Mutating a minibinder against a Chryseobacterium DUF4129 domain-containing protein

Target sequence: MKFEKSGDFRSAVRYQFLFVLKKLSDKKLITWNPEKTNKDYVAELQTSHLKNAFYDLSYIFDYVWYGEFTIDEESYIKFKNQYQSFKA

Starting binder: GLEIKILSEDQISPELKAIRVRVKTPKGNIYLVVIVPSKDEKVSPEFVKNLARMFAEIMLKEGGKPPVRKFSFGGRIIYVENQEEIKKELENQ

In silico complex, binder last:
């Protein structure tokens, strides 16, 4: 979207992860709470498939957003595909 | 004053950890994520709470329009997250 167009892939990864949280919350698979960590959300998910998939997505988010590692477009596209393949 | 609670501490990378903090204020809760080097000996719970108080007070005076504000202080990075604005931003995506 606007972050992808401007080359701000770090912010784009953040939005991809936030949309995953929103999707899980909308489906009532988690309760979105600002005081929870990603480990809390893994514990709330019911199946190993969802736990493993969410864990991987949350790791990418922590590394890219809070770790502030510069990512190029090729790496971003790989991460985006992983986020968008997530099925709750 | 302000009631401050450290919520969690998580390793992000070999070099960095994230400390999540909640500050209760009369205008609502302010949430911070403080990014520090893993081996920073000057980072104590008291130091983290003082940082959170300082930046929460800045946010209270300036208002909280951007969903996330980033500050740097003494080689540490502080993210202040406005949860209401984050939710609005997602609704507009």
């Amino acid at each position: 979207m606007k972050f992808e167009k401007s080359g701000d892939f770090r912010s784009a990864v953040r939005y991809q992860f936030l949309f995953v949280l929103k999707k899980l919350s909308d489906k009532k698979l988690i309760t979105w709470n600002p005081e929870k960590t990603n480990k809390d959300y893994v514990a709330e998910l019911q199946t190993s498939h969802l736990k493993n998939a969410f864990y991987d997505l949350s790791y990418i988010f922590d590394y890219v957003w809070y770790g502030e590692f510069t990512i190029d477009e090729e790496s971003y596209i790989k991460f985006k595909n992983q986020y968008q393949s997530f099925k709750a | 004053g302000l009631e401050i609670k450290i919520l969690s501490e998580d390793q992000i990378s070999p070099e960095l950890k994230a400390i999540r903090v909640r500050v209760k204020t009369p205008k609502g809760n302010i949430y911070l994520v403080v990014i520090v080097p893993s081996k920073d000996e000057k980072v104590s719970p008291e130091f983290v709470k003082n940082l959170a108080r300082m930046f929460a007070e800045i946010m209270l005076k300036e208002g909280g329009k951007p969903p996330v504000r980033k500050f740097s202080f003494g080689g540490r990075i502080i993210y202040v997250e406005n949860q209401e604005e984050i939710k609005k931003e997602l609704e507009n995506q």

All structures and effects described here are a structural model's predictions, plausible but untested by experiment.

Step 1. What does I30V/P37A/Q83M do to the starting binder? Result: It is far more likely to bind, by the model, and becomes the running best. Val30 rests against target Pro34 and Glu35, where isoleucine had no steady contact. Met83 keeps glutamine's contact with Pro34 and adds target Trp32, while position 37 stays clear of the target. Better nonpolar packing may explain the gain, but no mutation is tested alone.

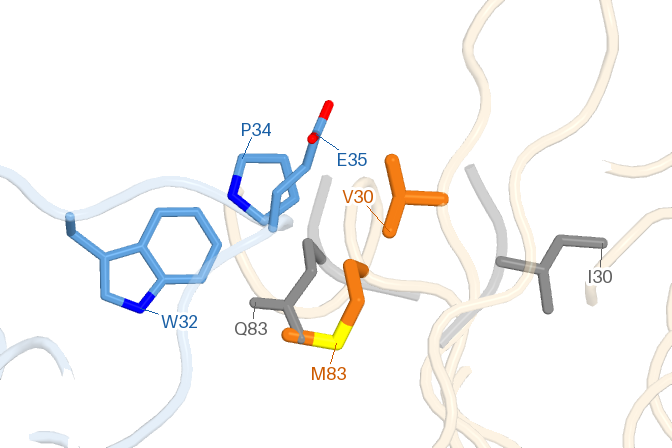
Q83M and I30V near target Trp32, Pro34 and Glu35, with the old binder laid onto the new pose, old side chains gray, new ones orange and target residues blue. Here and below, any dashes link polar atoms that lie close in one sampled model; the text follows the consensus of the predictions, so the two can differ.

Step 2. How does K87R/E89D/E91A, in the binder's second helix, compare with the running best? Result: The modelled interaction gets weaker, and the set is dropped. Arg87 adds a hydrogen bond to the backbone of target Trp32, but the shorter Asp89 trades a salt bridge with target Arg14 for a hydrogen bond to Tyr15. That exchange may be costly. Ala91, like glutamate, only grazes target Lys22.

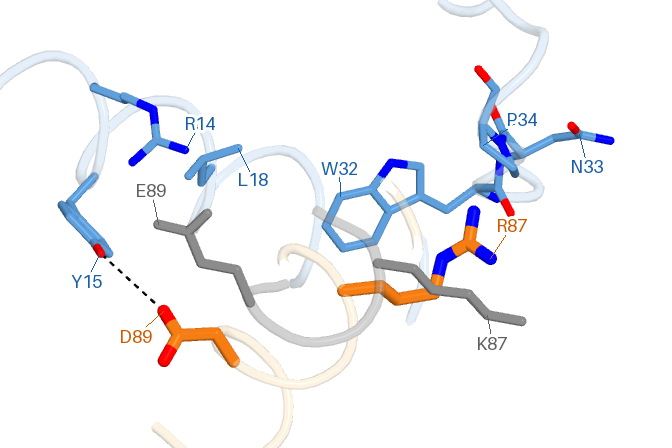
K87R and E89D beside target Arg14, Tyr15, Trp32 and Pro34.

Step 3. What follows from V36L, in the third strand? Result: Predicted binding is about unchanged, so valine stays. Both side chains lie against target Tyr66, and the extra carbon finds no new partner.

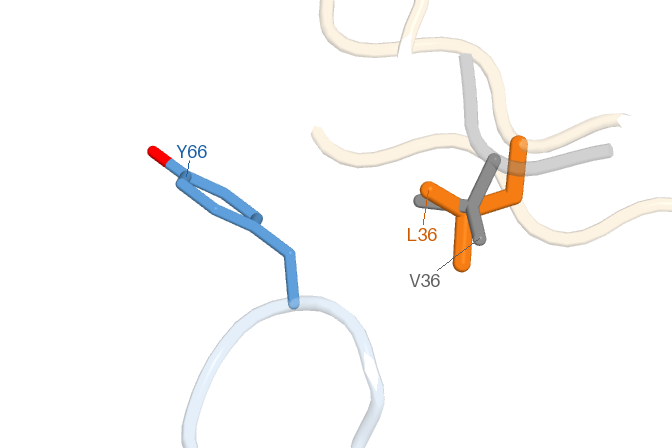
V36L beside target Tyr66.

Step 4. What is the effect of I77R, in the fifth strand? Result: It is predicted to boost binding and joins the running best. Isoleucine hardly reached target Glu68. Arginine lies along it, forms a salt bridge with it and hydrogen-bonds to the backbone of target Tyr66 and Gly67. Its length and positive charge appear to suit this site, although binder Tyr79 loses two hydrogen bonds.

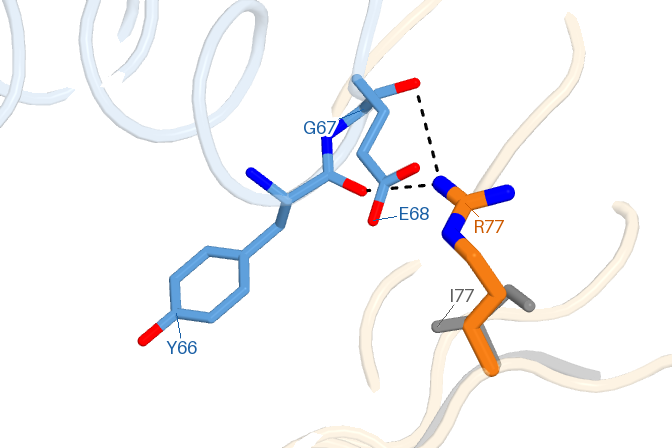
I77R with target Tyr66, Gly67 and Glu68.

Step 5. How does S8T/V68D/R77D/M83F fare? Result: It is far inferior by the score and is discarded. The model cannot place the binder reliably, so the new contacts are unknown. Replacing Arg77 with an acid could turn attraction to target Glu68 into repulsion, though the other mutations may contribute.

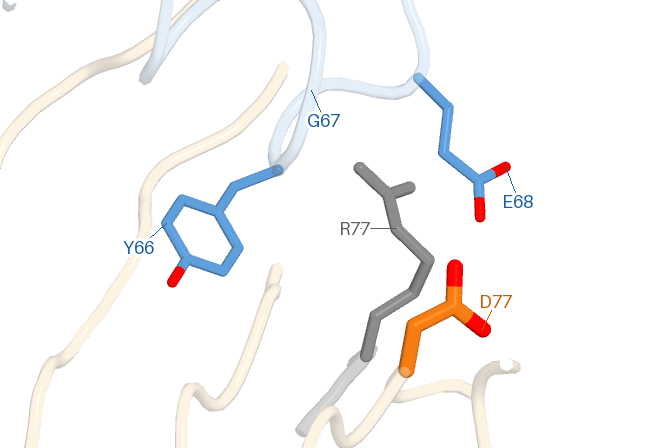
R77D with target Tyr66, Gly67 and Glu68.

Step 6. What happens with K70P/I86Y/Q93E? Result: The modelled interaction gets much weaker, and none is kept. Tyr86 gains packing on target Leu18 and Trp32, but Pro70 gives up lysine's salt bridge to target Glu68 and may distort its strand. At the binder's tail, Glu93 loses most of glutamine's contact with target Tyr15, Leu18, Phe19 and Lys22.

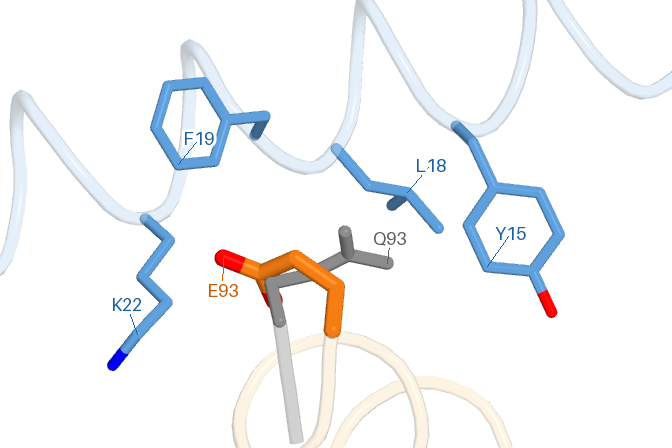
Q93E near target Tyr15, Leu18, Phe19 and Lys22.

Step 7. What does V30I/L90F/Q93L change? Result: It is predicted to diminish binding sharply and is set aside. Ile30 loses valine's contacts with target Pro34 and Glu35. Phe90 keeps target Leu21, Lys22 and Trp32 but loses Leu18, and Leu93 no longer reaches target Phe19. All three shed contacts, so the cost may be shared.

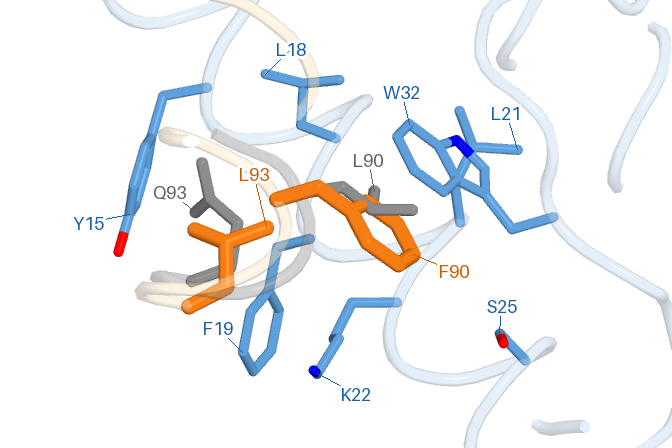
L90F and Q93L among target Tyr15, Leu18, Phe19, Leu21, Lys22 and Trp32.

Step 8. Where does S13G/K87I/L90S leave the design? Result: It is about level by the score, and the running best stands. Gly13 loses packing on target Tyr63 and Phe69, and Ser90 keeps only Trp32 of leucine's target partners. Ile87 extends from Trp32 to target Asn33 and Pro34, and nearby helix residues gain contacts, which may compensate.

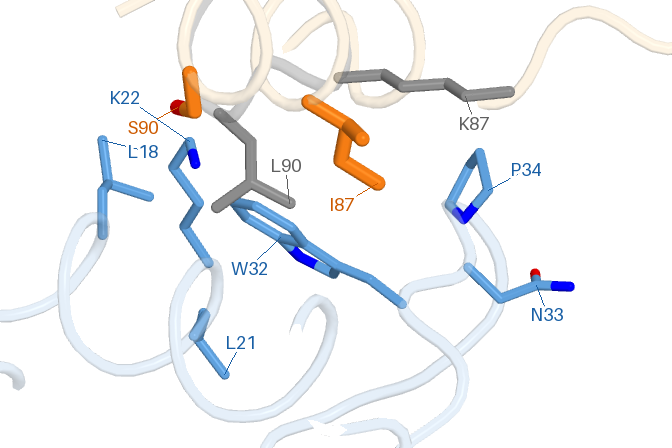
L90S and K87I near target Leu18, Leu21, Trp32 and Pro34.

Step 9. What comes of I12Y, in the first strand? Result: The design is far less likely to bind, by the model, so isoleucine stays. Tyrosine still meets target Asp62 and Tyr66 and even adds hydrogen bonds. Elsewhere, binder Arg77 loses its bond to target Gly67, and binder Leu16 and Lys24 lose packing. The larger ring may disturb the surrounding fit.

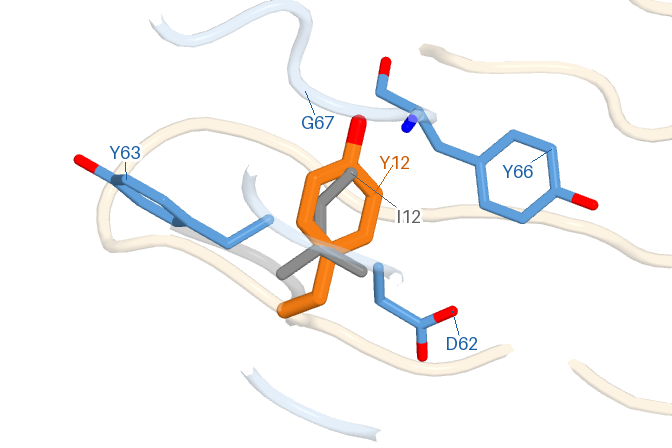
I12Y beside target Asp62, Tyr63, Tyr66 and Gly67.

Step 10. How does R20Y/M83Q/L90I compare? Result: It is inferior by the score and is not adopted. Tyr20 gains contact with target Tyr66 but replaces a salt bridge to target Asp62 with a hydrogen bond, a possible cost. Gln83 still meets target Pro34, while Ile90 retains leucine's partners except target Leu21.

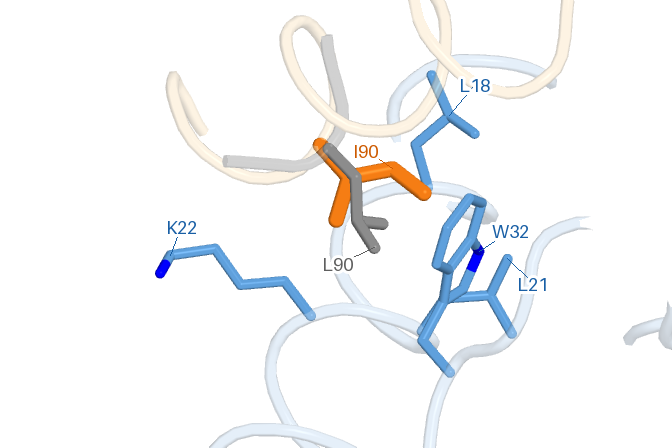
L90I among target Leu18, Leu21, Lys22 and Trp32.

Step 11. What does L90D do on its own? Result: It is predicted to diminish binding greatly, leaving no trustworthy pose, and leucine stays. Leu90 sat among target Leu18, Leu21, Lys22 and Trp32. Since serine was tolerated in step 8, albeit with other mutations, the likely problem is placing a charge in this mostly nonpolar patch.

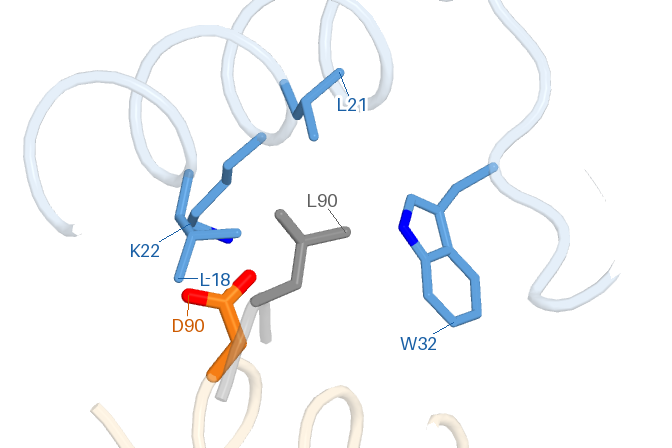
L90D with target Leu18, Leu21, Lys22 and Trp32.

Step 12. What is the effect of E91G? Result: The modelled interaction gets weaker, so glycine is not kept. Both residues only brush target Lys22, and the contacts explain little, though binder Lys24 loses packing on target Glu35. Glycine may loosen the end of the helix.

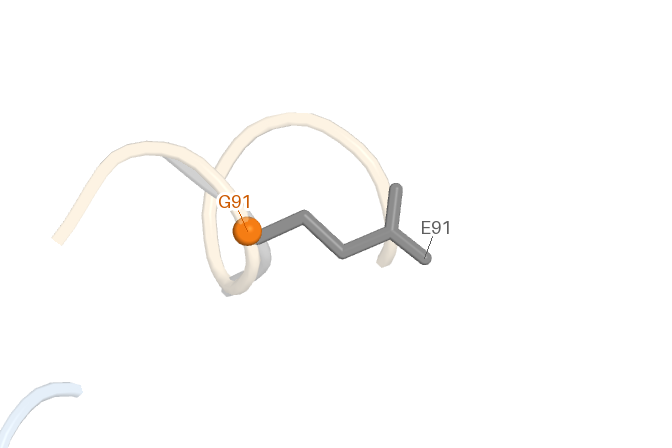
E91G, with no target residue close enough to be drawn.

Step 13. How does R20N/V34W/Y79F/L90E fare? Result: It is much less likely to bind, by the model, which finds no dependable placement, and it is dropped. Glu90 would put an acid in the nonpolar patch again. Asn20 lacks the charge that paired with target Asp62, Phe79 lacks the hydroxyl that bonded to target Glu68, and Trp34 might crowd target Tyr66. Any could contribute.

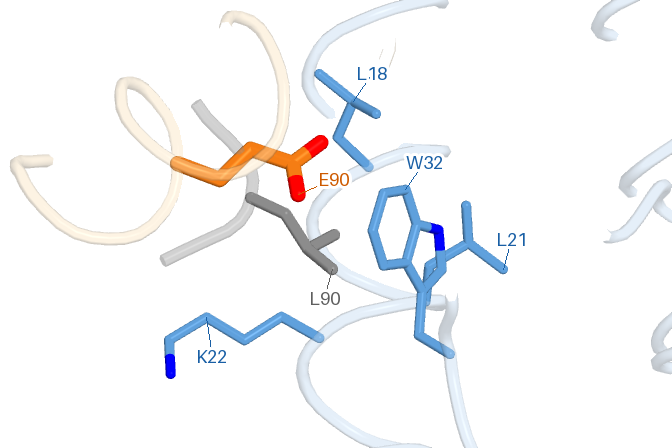
L90E near target Leu18, Leu21, Lys22 and Trp32, with the variant laid onto the earlier design's pose.

Step 14. What follows from R77K/Y79I/K87F/E89W? Result: The variant is far inferior by the score, has no reliable pose and is discarded. Lys77 keeps the charge but offers fewer hydrogen-bonding options than arginine. Ile79 cannot bond to target Glu68, Trp89 cannot form the salt bridge to target Arg14, and Phe87 replaces a lysine lying on target Trp32. These effects cannot be separated.

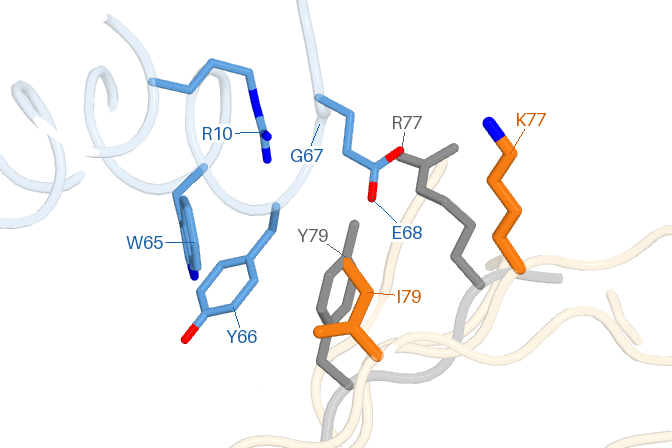
Y79I and R77K near target Arg10, Trp65, Tyr66, Gly67 and Glu68.

Step 15. What happens with D10E/V30I/R77I? Result: The modelled interaction gets far weaker, and the running best is retained. The binder shifts, and Glu10 hydrogen-bonds to target Thr37 where aspartate paired with target Lys39. Ile30 again lacks steady contact, and Ile77 forfeits arginine's bonds around target Glu68, consistent with step 4.

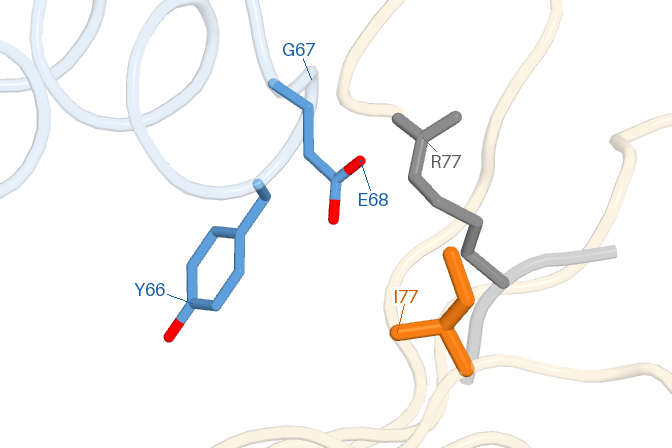
R77I with target Tyr66, Gly67 and Glu68.

Step 16. What does L7F/S8D/L90I/E91F do? Result: It is predicted to boost binding and becomes the running best. Asp8 forms a salt bridge with target Lys39, where serine had no steady partner. Phe91 packs against target Lys22, Ser25 and Trp32, a surface glutamate scarcely reached. Phe7 keeps target Thr37, and Ile90 keeps all of leucine's partners. The new contacts at 8 and 91 are plausible causes, though neither is isolated.

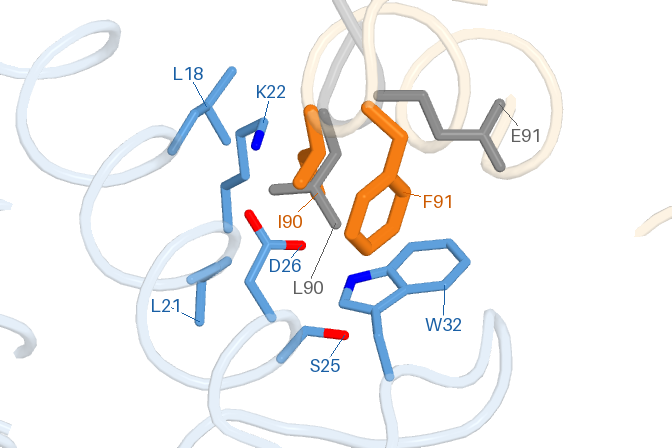
L90I and E91F among target Leu18, Leu21, Lys22, Ser25 and Trp32.

The best design overall combines steps 1, 4 and 16. By the model, it is far more likely to bind than the starting binder, and its interface is predicted with confidence.

Final binder: GLEIKIFDEDQISPELKAIRVRVKTPKGNVYLVVIVASKDEKVSPEFVKNLARMFAEIMLKEGGKPPVRKFSFGGRRIYVENMEEIKKEIFNQ

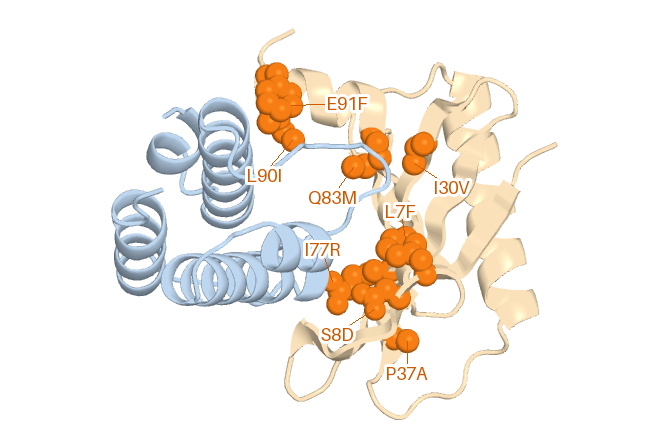
The final complex, with the target pale blue, the binder pale orange and side chains that differ from the start as orange spheres.

For this target, the predictions favor nonpolar packing bordered by complementary charges. Binder Ile90 and Phe91 cover the patch around target Leu18, Leu21, Lys22 and Trp32. Val30 and Met83 meet target Pro34, while Ile12, Val34, Val36 and Tyr79 surround target Tyr66.

Among the charges, Arg77 has the clearest support, pairing with target Glu68 alongside binder Lys70 and the hydroxyl of Tyr79. The favored design also matches binder Arg20 to target Asp62, Lys24 to Glu35, Asp8 to Lys39 and Glu89 to Arg14.

Single mutations argue against aspartate at binder position 90, tyrosine at 12 and glycine at 91. Combined mutations suggest, less firmly, avoiding glutamate at 90, isoleucine at 30, proline at 70 and an acid at 77.